# Substitutions in a nanobody against a Mesorhizobium stress tolerance protein

Target sequence: MHSSLGSVQSNVTIVEQARTARVGSRVSLTGSLKKEVRRAQYLFRDATGDIRVRIERKFWRGPEVTSTTVLQLRGKVETDVRGRFVDVYYFRILD

Starting nanobody (VHH) sequence: EVQLVESGGGLVQAGGSLRLSCVASGISVSTSLLAWYRQPPGNERDWVATIFKTLLLYADSVKGRFTVSRDNAKNTLYLQMNSLEPEDTATYYCWDVQNDIWGQGTLVTVSS

The predicted pose of the binder on its target:
């Protein structure tokens, strides 16, 4: 059994947890975007690993985001033909 | 260049306490995304804690026993470890997540 059994709830706060969380789980992750891997999809890194995230262009407002910018993302775990990712519905730059 | 130097490790009895230090240069501990990791003998490195500004996150195995703090004037990150158990035996590292810079590590041995 490869699915996470206990991760429906809002305590997913690190990438390691998000990588095994059940599809539909809400996450709140803190880290940085390392590179764009496809249109609107990025590799996001925190202290526990990397995960693919999707951030729609409509959310790109305000200051420039670089690979050293620390972000808080809120999103939902999803899956597609490439595997697991976080579909982001909110992010902000932490200062 | 970024450098991180851990210290404070040693031998301690179960139930005891230690405070580890990580002295940073080339970055500011007050504004950097930093983590503590540990590597038990013969095992992979395990995440222990993350600090960024006021954000603190801990692994479940150390919650309530370990506390991260910092001294901005000394540009130093601390890991206060209380109620130590033999399972806490490991080399402890601080890590600059964004620059991918590790310290050399400091060994903690917890005897039963």
């Amino acid at each position: 059994m490869h699915s996470s059994l206990g991760s429906v709830q809002s305590n997913v706060t690190i990438v390691e947890q998000a990588r095994t969380a059940r599809v539909g789980s809400r996450v709140s992750l803190t880290g940085s975007l390392k590179k764009e891997v496809r249109r609107a999809q990025y590799l996001f890194r925190d202290a526990t690993g990397d995960i693919r995230v999707r951030i729609e262009r409509k959310f790109w407002r305000g200051p420039e985001v670089t690979s050293t910018t620390v972000l808080q993302l809120r999103g939902k775990v999803e899956t597609d033909v490439r595997g697991r990712f976080v579909d982001v519905y909110y992010f902000r730059i932490l200062d | 260049e970024v450098q991180l130097v851990e210290s404070g490790g040693g031998l301690v009895q179960a139930g005891g306490s230690l405070r580890l230090s990580c002295v940073a240069s080339g970055i500011s501990v007050s504004t950097s995304l930093l983590a503590w990791y540990r590597q038990p003998p013969g095992n992979e490195r395990d995440w222990v804690a993350t600090i960024f500004k006021t954000l603190l996150l801990y692994a479940d195995s150390v919650k309530g026993r370990f506390t991260v703090s910092r001294d901005n004037a000394k540009n130093t990150l601390y890991l206060q470890m209380n109620s130590l158990e033999p399972e806490d035996t490991a080399t402890y590292y601080c890590w600059d997540v964004q620059n991918d810079i590790w310290g050399q590590g400091t060994l903690v041995t917890v005897s039963s």

The target is a NirD/YgiW/YdeI family stress tolerance protein from Mesorhizobium sp. YM1C-6-2. Its site spans strand residues Thr30 to Ser32, Arg45 and Asp46, and loop residues Thr13, Ile14, Ala47, Thr48, Ser67 to Val70, Leu94 and Asp95. Numbering runs sequentially along each chain, without an antibody scheme.

At the start, the binder's Thr50, Trp95 and Val97 gather around target Ala47, whose backbone hydrogen-bonds to framework Tyr37. Framework Trp47 lies against target Ile14 and Thr48. In CDR2, Phe52 covers target Val70 and Leu94, Lys53 meets target Asp95, and Leu55 rests on target Thr30. In CDR3, Gln98 hydrogen-bonds to target Ser32 and Thr68.

All structures and binding changes here are computed predictions, and none has been checked by experiment.

## Step 1. L55F

Benchmarked against the starting design, the L55F variant ranks far higher for predicted binding. This CDR2 side chain rests on target Thr30 before and after, and binder Leu57 now reaches target Thr13. A flat ring may cover the threonine better and help seat the surrounding loop. The variant becomes the working design.

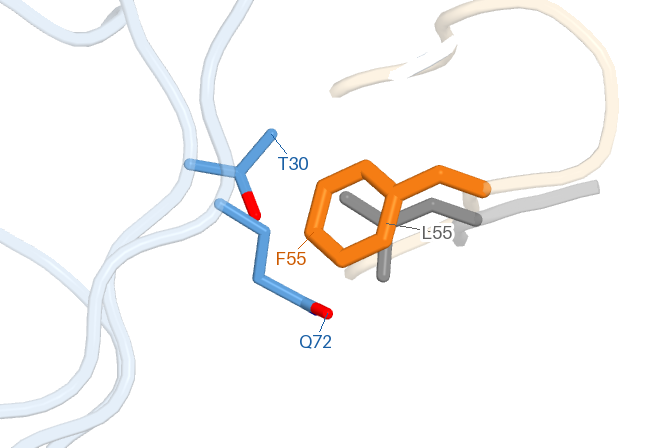
L55F beside target Thr30 and Gln72, with the old side chain in gray, the new one in orange and target residues in blue. Throughout, dashed lines are the polar contacts of just the one model drawn; the discussion ignores those that don't recur across predictions.

## Step 2. L57I

Predicted binding with L57I worsens sharply relative to the working design. In CDR2, Leu57 touches target Thr13, while isoleucine touches Ile14 as well. The added contact does not explain the loss, though branching next to the backbone may strain the loop. Leu57 stays.

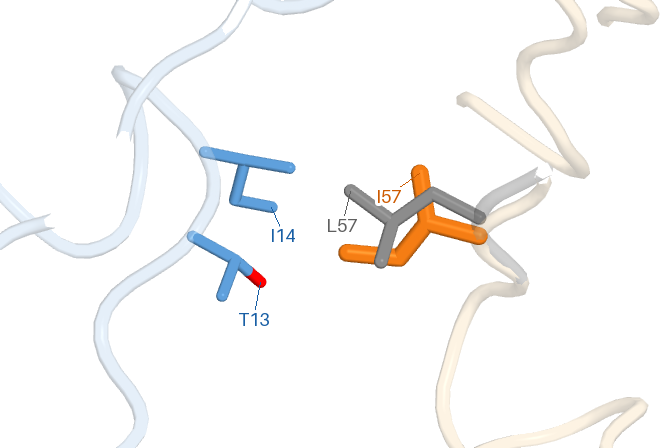
L57I with target Thr13 and Ile14.

## Step 3. F55I

Modelled engagement of the target by the F55I variant wanes greatly. Phe55 sits against target Thr30, whereas isoleucine only grazes Thr30 and Leu94. Both side chains are hydrophobic, so the likely difference is reach and shape. The working design keeps Phe55.

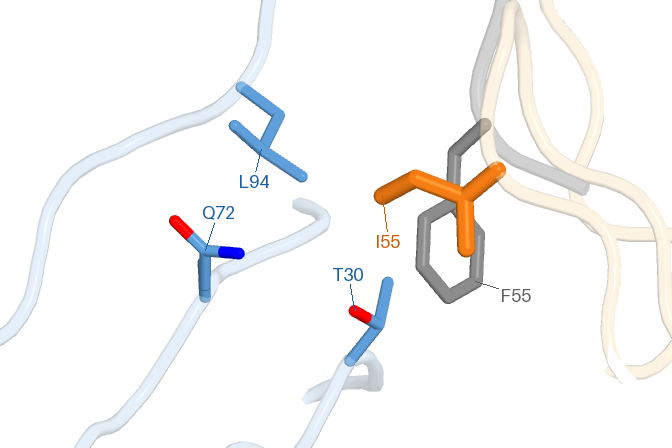
F55I with target Thr30, Gln72 and Leu94.

## Step 4. F52W

Note on F52W: it greatly weakens predicted affinity for the target. Binder Phe52 covers the nonpolar side chains of target Val70 and Leu94. The tryptophan variant cannot be placed reliably, so crowding by the larger ring is only a guess. Phe52 stays.

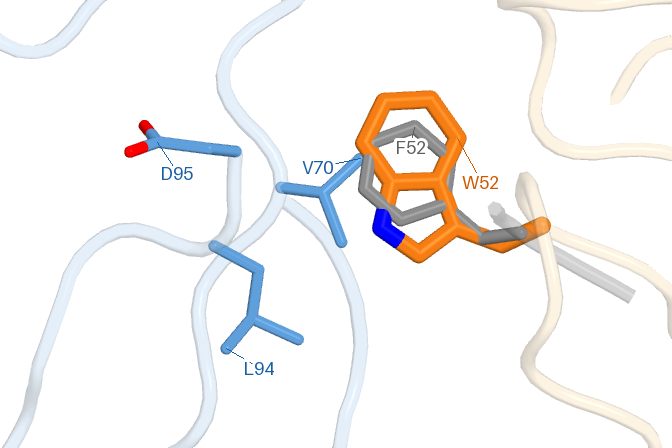
F52W with target Val70, Leu94 and Asp95.

## Step 5. L57Q

Against the working design, the L57Q variant ranks higher for predicted binding. Where leucine simply leans on target Thr13, glutamine hydrogen-bonds to its backbone. A flexible amide appears to suit this target loop by giving the main chain a polar partner. L57Q joins L55F in the working design.

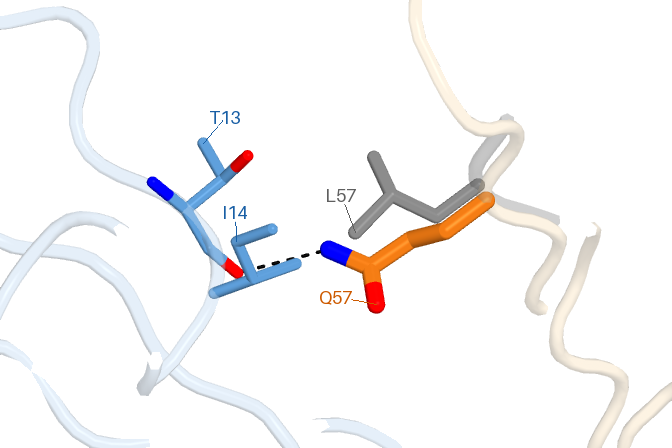
L57Q with target Thr13 and Ile14.

## Step 6. F52Y/F55I

Computed binding with F52Y/F55I worsens sharply. Binder Tyr52 still covers target Val70 and Leu94 and adds a hydrogen bond to the Leu94 backbone. Phe55, which in the working design now lies on target Leu94 as well as Thr30, gives way to an isoleucine that only skims them. Given step 3, F55I could account for the loss, but the tyrosine's effect is not isolated. Neither is kept.

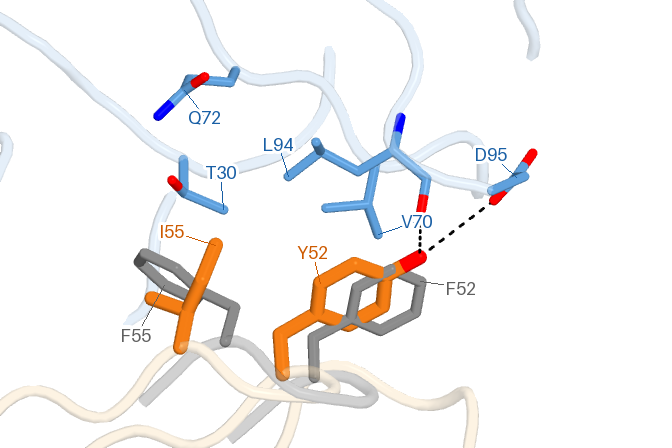
F52Y/F55I with target Thr30, Val70, Gln72, Leu94 and Asp95.

## Step 7. F55L

Predicted engagement of the target by the F55L variant wanes. The restored leucine holds on to target Thr30 but loses Leu94. This agrees with step 1 and suggests that the ring helps by spanning the surface between those residues. Phe55 stays.

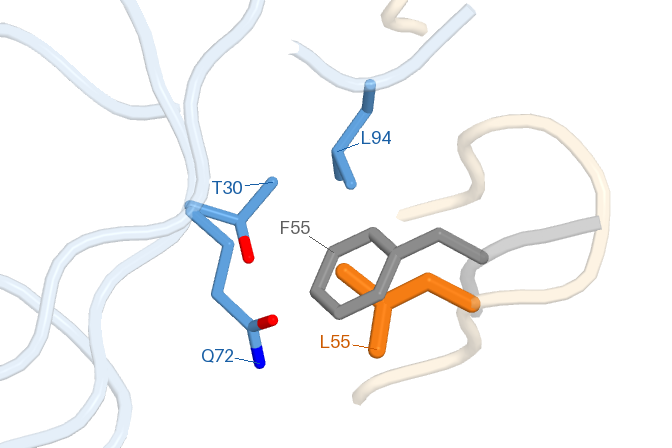
F55L with target Thr30, Gln72 and Leu94.

## Step 8. T31D/F55I

Note on T31D/F55I: the pair weakens predicted affinity. Position 31 in CDR1 makes no lasting target contact as either threonine or aspartate, and Ile55 again only brushes target Thr30 and Leu94. The drop is milder than in step 3, but the working design has changed since then, so T31D cannot be credited. Both are dropped.

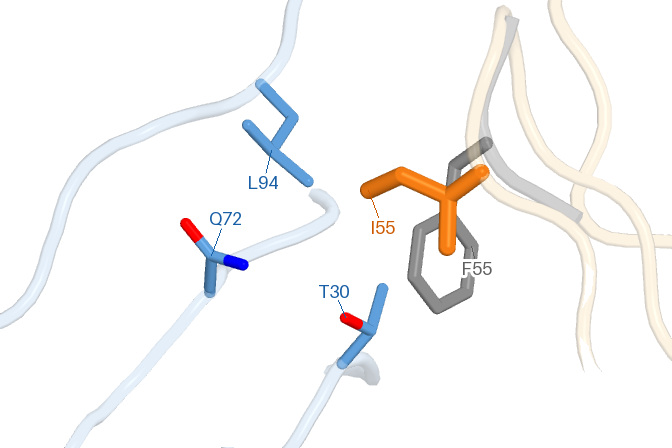
F55I with target Thr30, Gln72 and Leu94.

## Step 9. V97A/Q98W

Benchmarked against the working design, the V97A/Q98W variant ranks far lower for predicted binding. In CDR3, Val97 lies against target Arg45 and Ala47, while Gln98 rests on target Thr68 and hydrogen-bonds to its backbone and to Ser32. The variant has no dependable modelled position. Alanine offers less surface and tryptophan replaces an amide with a bulky ring, so either could be responsible. Neither is carried forward.

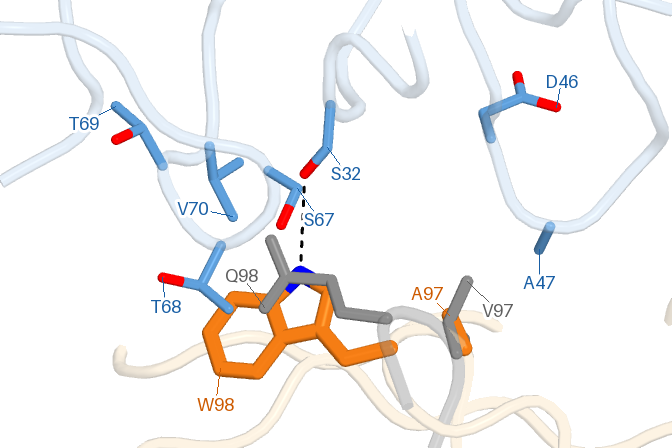
V97A/Q98W with target Ser32, Asp46, Ala47 and Ser67 to Val70.

## Step 10. F52Y/Q57L

Modelled binding with F52Y/Q57L worsens. Tyr52 covers target Val70 and Leu94 as phenylalanine does, this time without a hydrogen bond. Leu57 trades the bond to the target Thr13 backbone for simple packing, and binder Val97 loses target Arg45. Undoing step 5 plausibly contributes, while the tyrosine's share remains unknown. The working design is unchanged.

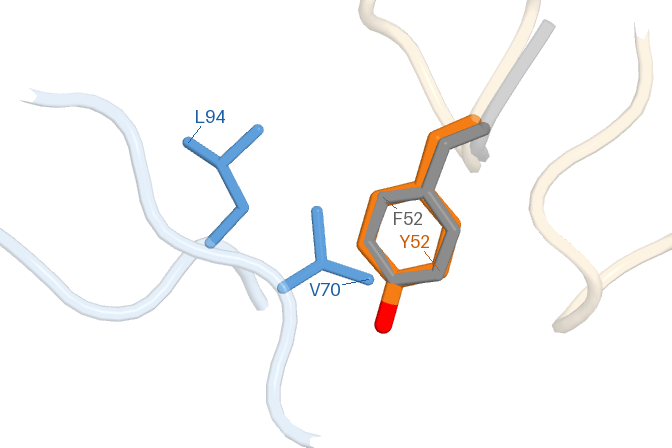
F52Y with target Val70 and Leu94.

## Step 11. Q57Y

Computed engagement of the target by the Q57Y variant falls steeply. The substitution removes the amide that bonds to the backbone of target Thr13, and where the tyrosine sits is uncertain. A rigid ring may be unable to present its hydroxyl where glutamine presents its amide. Gln57 stays.

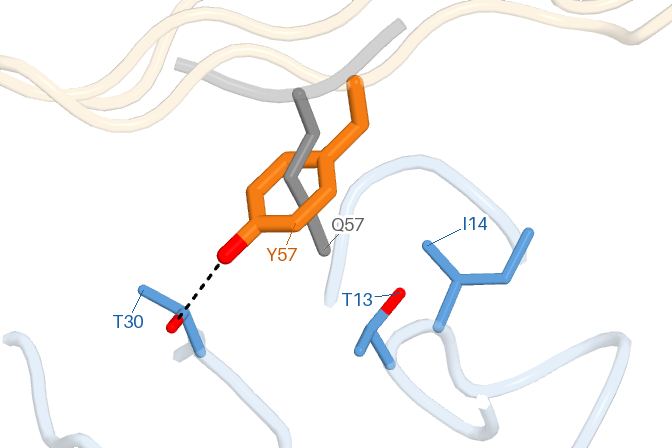
Q57Y with target Thr13, Ile14 and Thr30.

## Step 12. A35D/F55W

Note on A35D/F55W: the pair greatly weakens predicted affinity. In the working design, CDR1 Ala35 lightly touches target Ala47, and Phe55 spans target Thr30 and Leu94. No trustworthy arrangement emerges for the variant. Aspartate may bury a charge near the target alanine, or tryptophan may be too large, and this step cannot separate the two. Both are discarded.

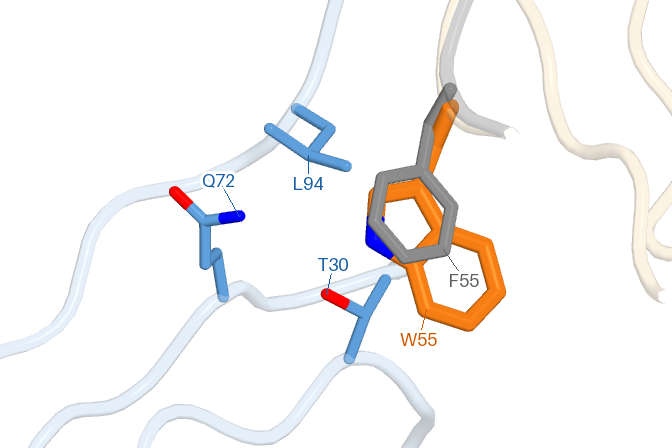
F55W with target Thr30, Gln72 and Leu94, the variant superimposed on the earlier design's pose.

## Step 13. F55Y

Compared with the working design, the F55Y variant ranks lower for predicted binding. Tyrosine keeps target Thr30 but loses Leu94, while binder Gln57 gains packing against target Thr13. The only chemical difference is a hydroxyl, which may shift the ring away from the nonpolar leucine. Phe55 stays.

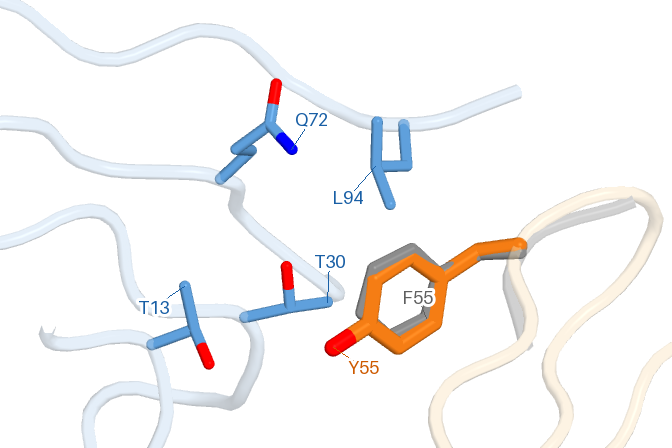
F55Y with target Thr13, Thr30, Gln72 and Leu94.

## Step 14. F52R

Predicted binding with F52R worsens sharply. Arginine keeps contact with target Val70, hydrogen-bonds to the Leu94 backbone and forms a salt bridge with Asp95, but no longer packs against Leu94. Polar groups must shed water to pair up, so these new bonds probably repay less than the hydrophobic cover that is lost. Phe52 stays.

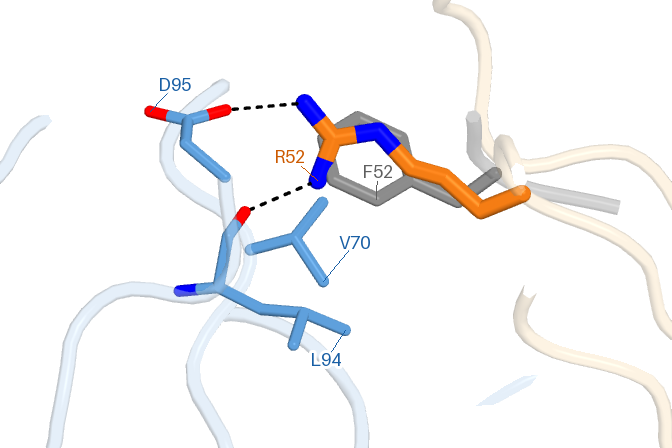
F52R with target Val70, Leu94 and Asp95.

## Step 15. T50M/Q98R

Modelled engagement of the target by the T50M/Q98R variant wanes greatly. In CDR2, Met50 keeps threonine's contact with target Ala47 and extends to Asp46. Binder Arg98 preserves the packing and backbone bond at target Thr68, but touches Ser32 without hydrogen-bonding to it. That missing bond, the new charge or crowding by methionine could each be costly. Neither substitution is kept.

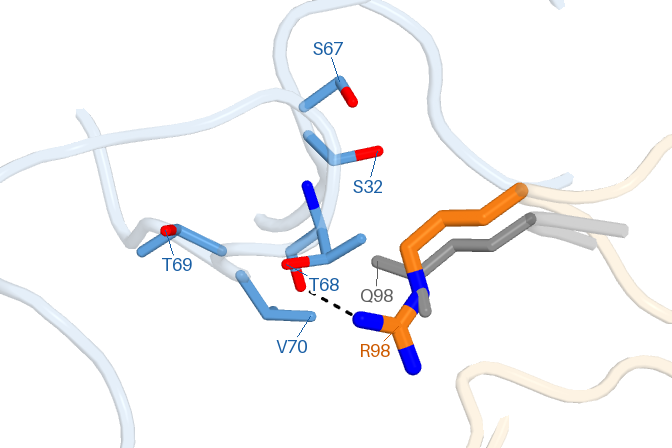
Q98R with target Ser32 and Ser67 to Val70.

## Step 16. L33F/N99L

Note on L33F/N99L: the pair improves predicted affinity for the target. In CDR1, Leu33 only grazes target Gly31 and Val70, whereas phenylalanine settles against both and reaches Asp46. Glycine has no side chain, so it may leave a hollow that a ring can fill. Position 99 in CDR3 has no persistent target contact before or after, making L33F the likelier cause, though no variant isolates it. Both enter the working design.

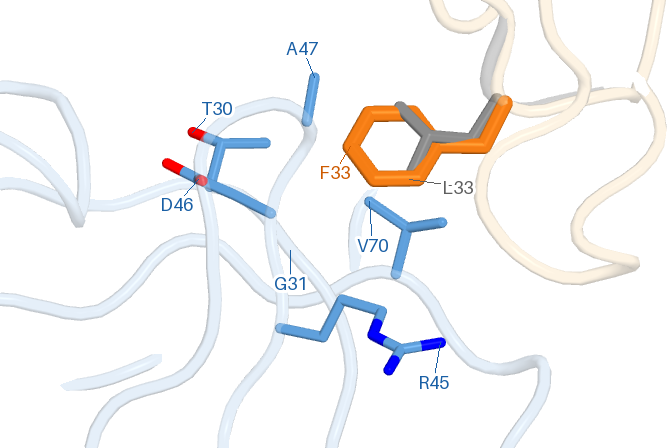
L33F with target Thr30, Gly31, Arg45, Asp46, Ala47 and Val70.

## Step 17. F55T

Benchmarked against the working design, the F55T variant ranks far lower for predicted binding. Threonine scarcely reaches target Thr30 and Leu94, which the ring covers. Binder Gln57 also loses a hydrogen bond to target Thr13, and binder Val97 loses target Arg45, suggesting that Phe55 steadies the interface beyond its own contacts. Phe55 stays.

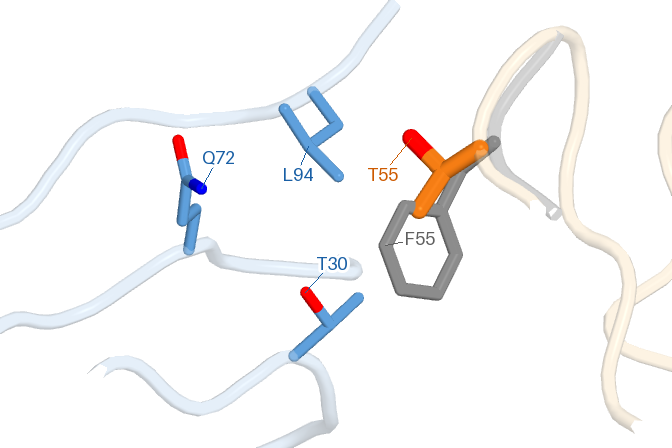
F55T with target Thr30, Gln72 and Leu94.

## Step 18. F52G/K53R

Computed binding with F52G/K53R worsens sharply. Glycine removes the ring over target Val70 and Leu94, and arginine replaces a lysine that lies along target Asp95 and bonds to its backbone. The variant's placement is too uncertain to read new contacts. Losing the ring is the more drastic chemical change, but the effects are not separated. Both are dropped.

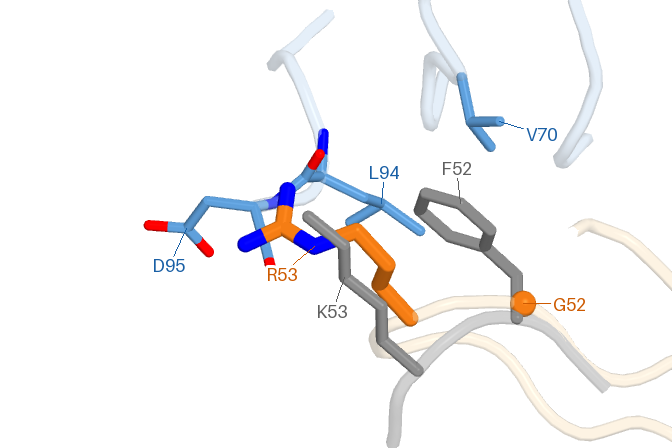
F52G/K53R with target Val70, Leu94 and Asp95, the variant superimposed on the earlier design's pose.

## The resulting design

Best design overall: EVQLVESGGGLVQAGGSLRLSCVASGISVSTSFLAWYRQPPGNERDWVATIFKTFLQYADSVKGRFTVSRDNAKNTLYLQMNSLEPEDTATYYCWDVQLDIWGQGTLVTVSS

This design carries L33F/L55F/L57Q/N99L. It ranks far above the start for predicted binding, and its interface is modelled with confidence. In this model, binder Gln57 hydrogen-bonds to both the backbone and the side chain of target Thr13. Binder Gln98 retains target Thr68 but no longer shows the bond to Ser32.

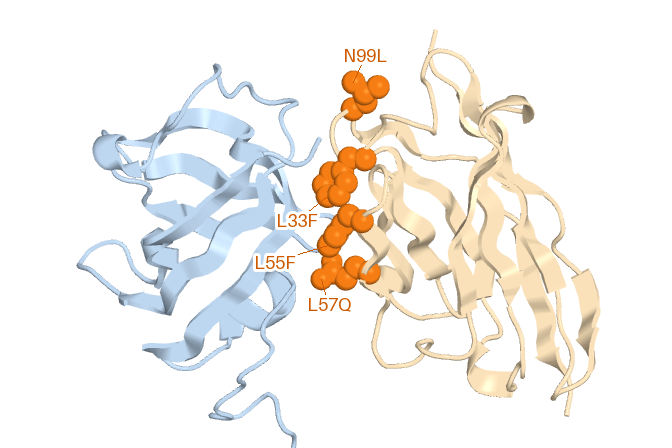
The whole final complex, with the target in pale blue, the binder in pale orange and side chains that differ from the start as orange spheres.

## What this target wants from a binder

The predictions favor phenylalanine rings over the target surface formed by Thr30, Gly31, Val70 and Leu94. At binder position 55, phenylalanine outranks leucine, isoleucine, threonine and tyrosine, so both a flat shape and a nonpolar edge seem to matter. At position 52 it far outranks tryptophan and arginine, while tyrosine and glycine appear only in losing pairs. Binder Phe33 extends this cover, with the caveat that its gain comes together with Leu99.

At the neighboring loops, the predictions favor glutamine at binder position 57, bonded to target Thr13, over leucine or tyrosine. They also support keeping binder Gln98 at target Thr68, Lys53 at target Asp95, and Thr50 and Val97 around target Ala47, although these are changed only in pairs. Binder Tyr37, Trp47 and Trp95 contact the target in both the starting and final models and remain untested.

The changes to avoid, on these predictions, are shrinking position 55, placing isoleucine or tyrosine at 57, and enlarging the ring at 52 or trading it for a charge. An added contact, even a salt bridge, does not by itself mean better predicted binding.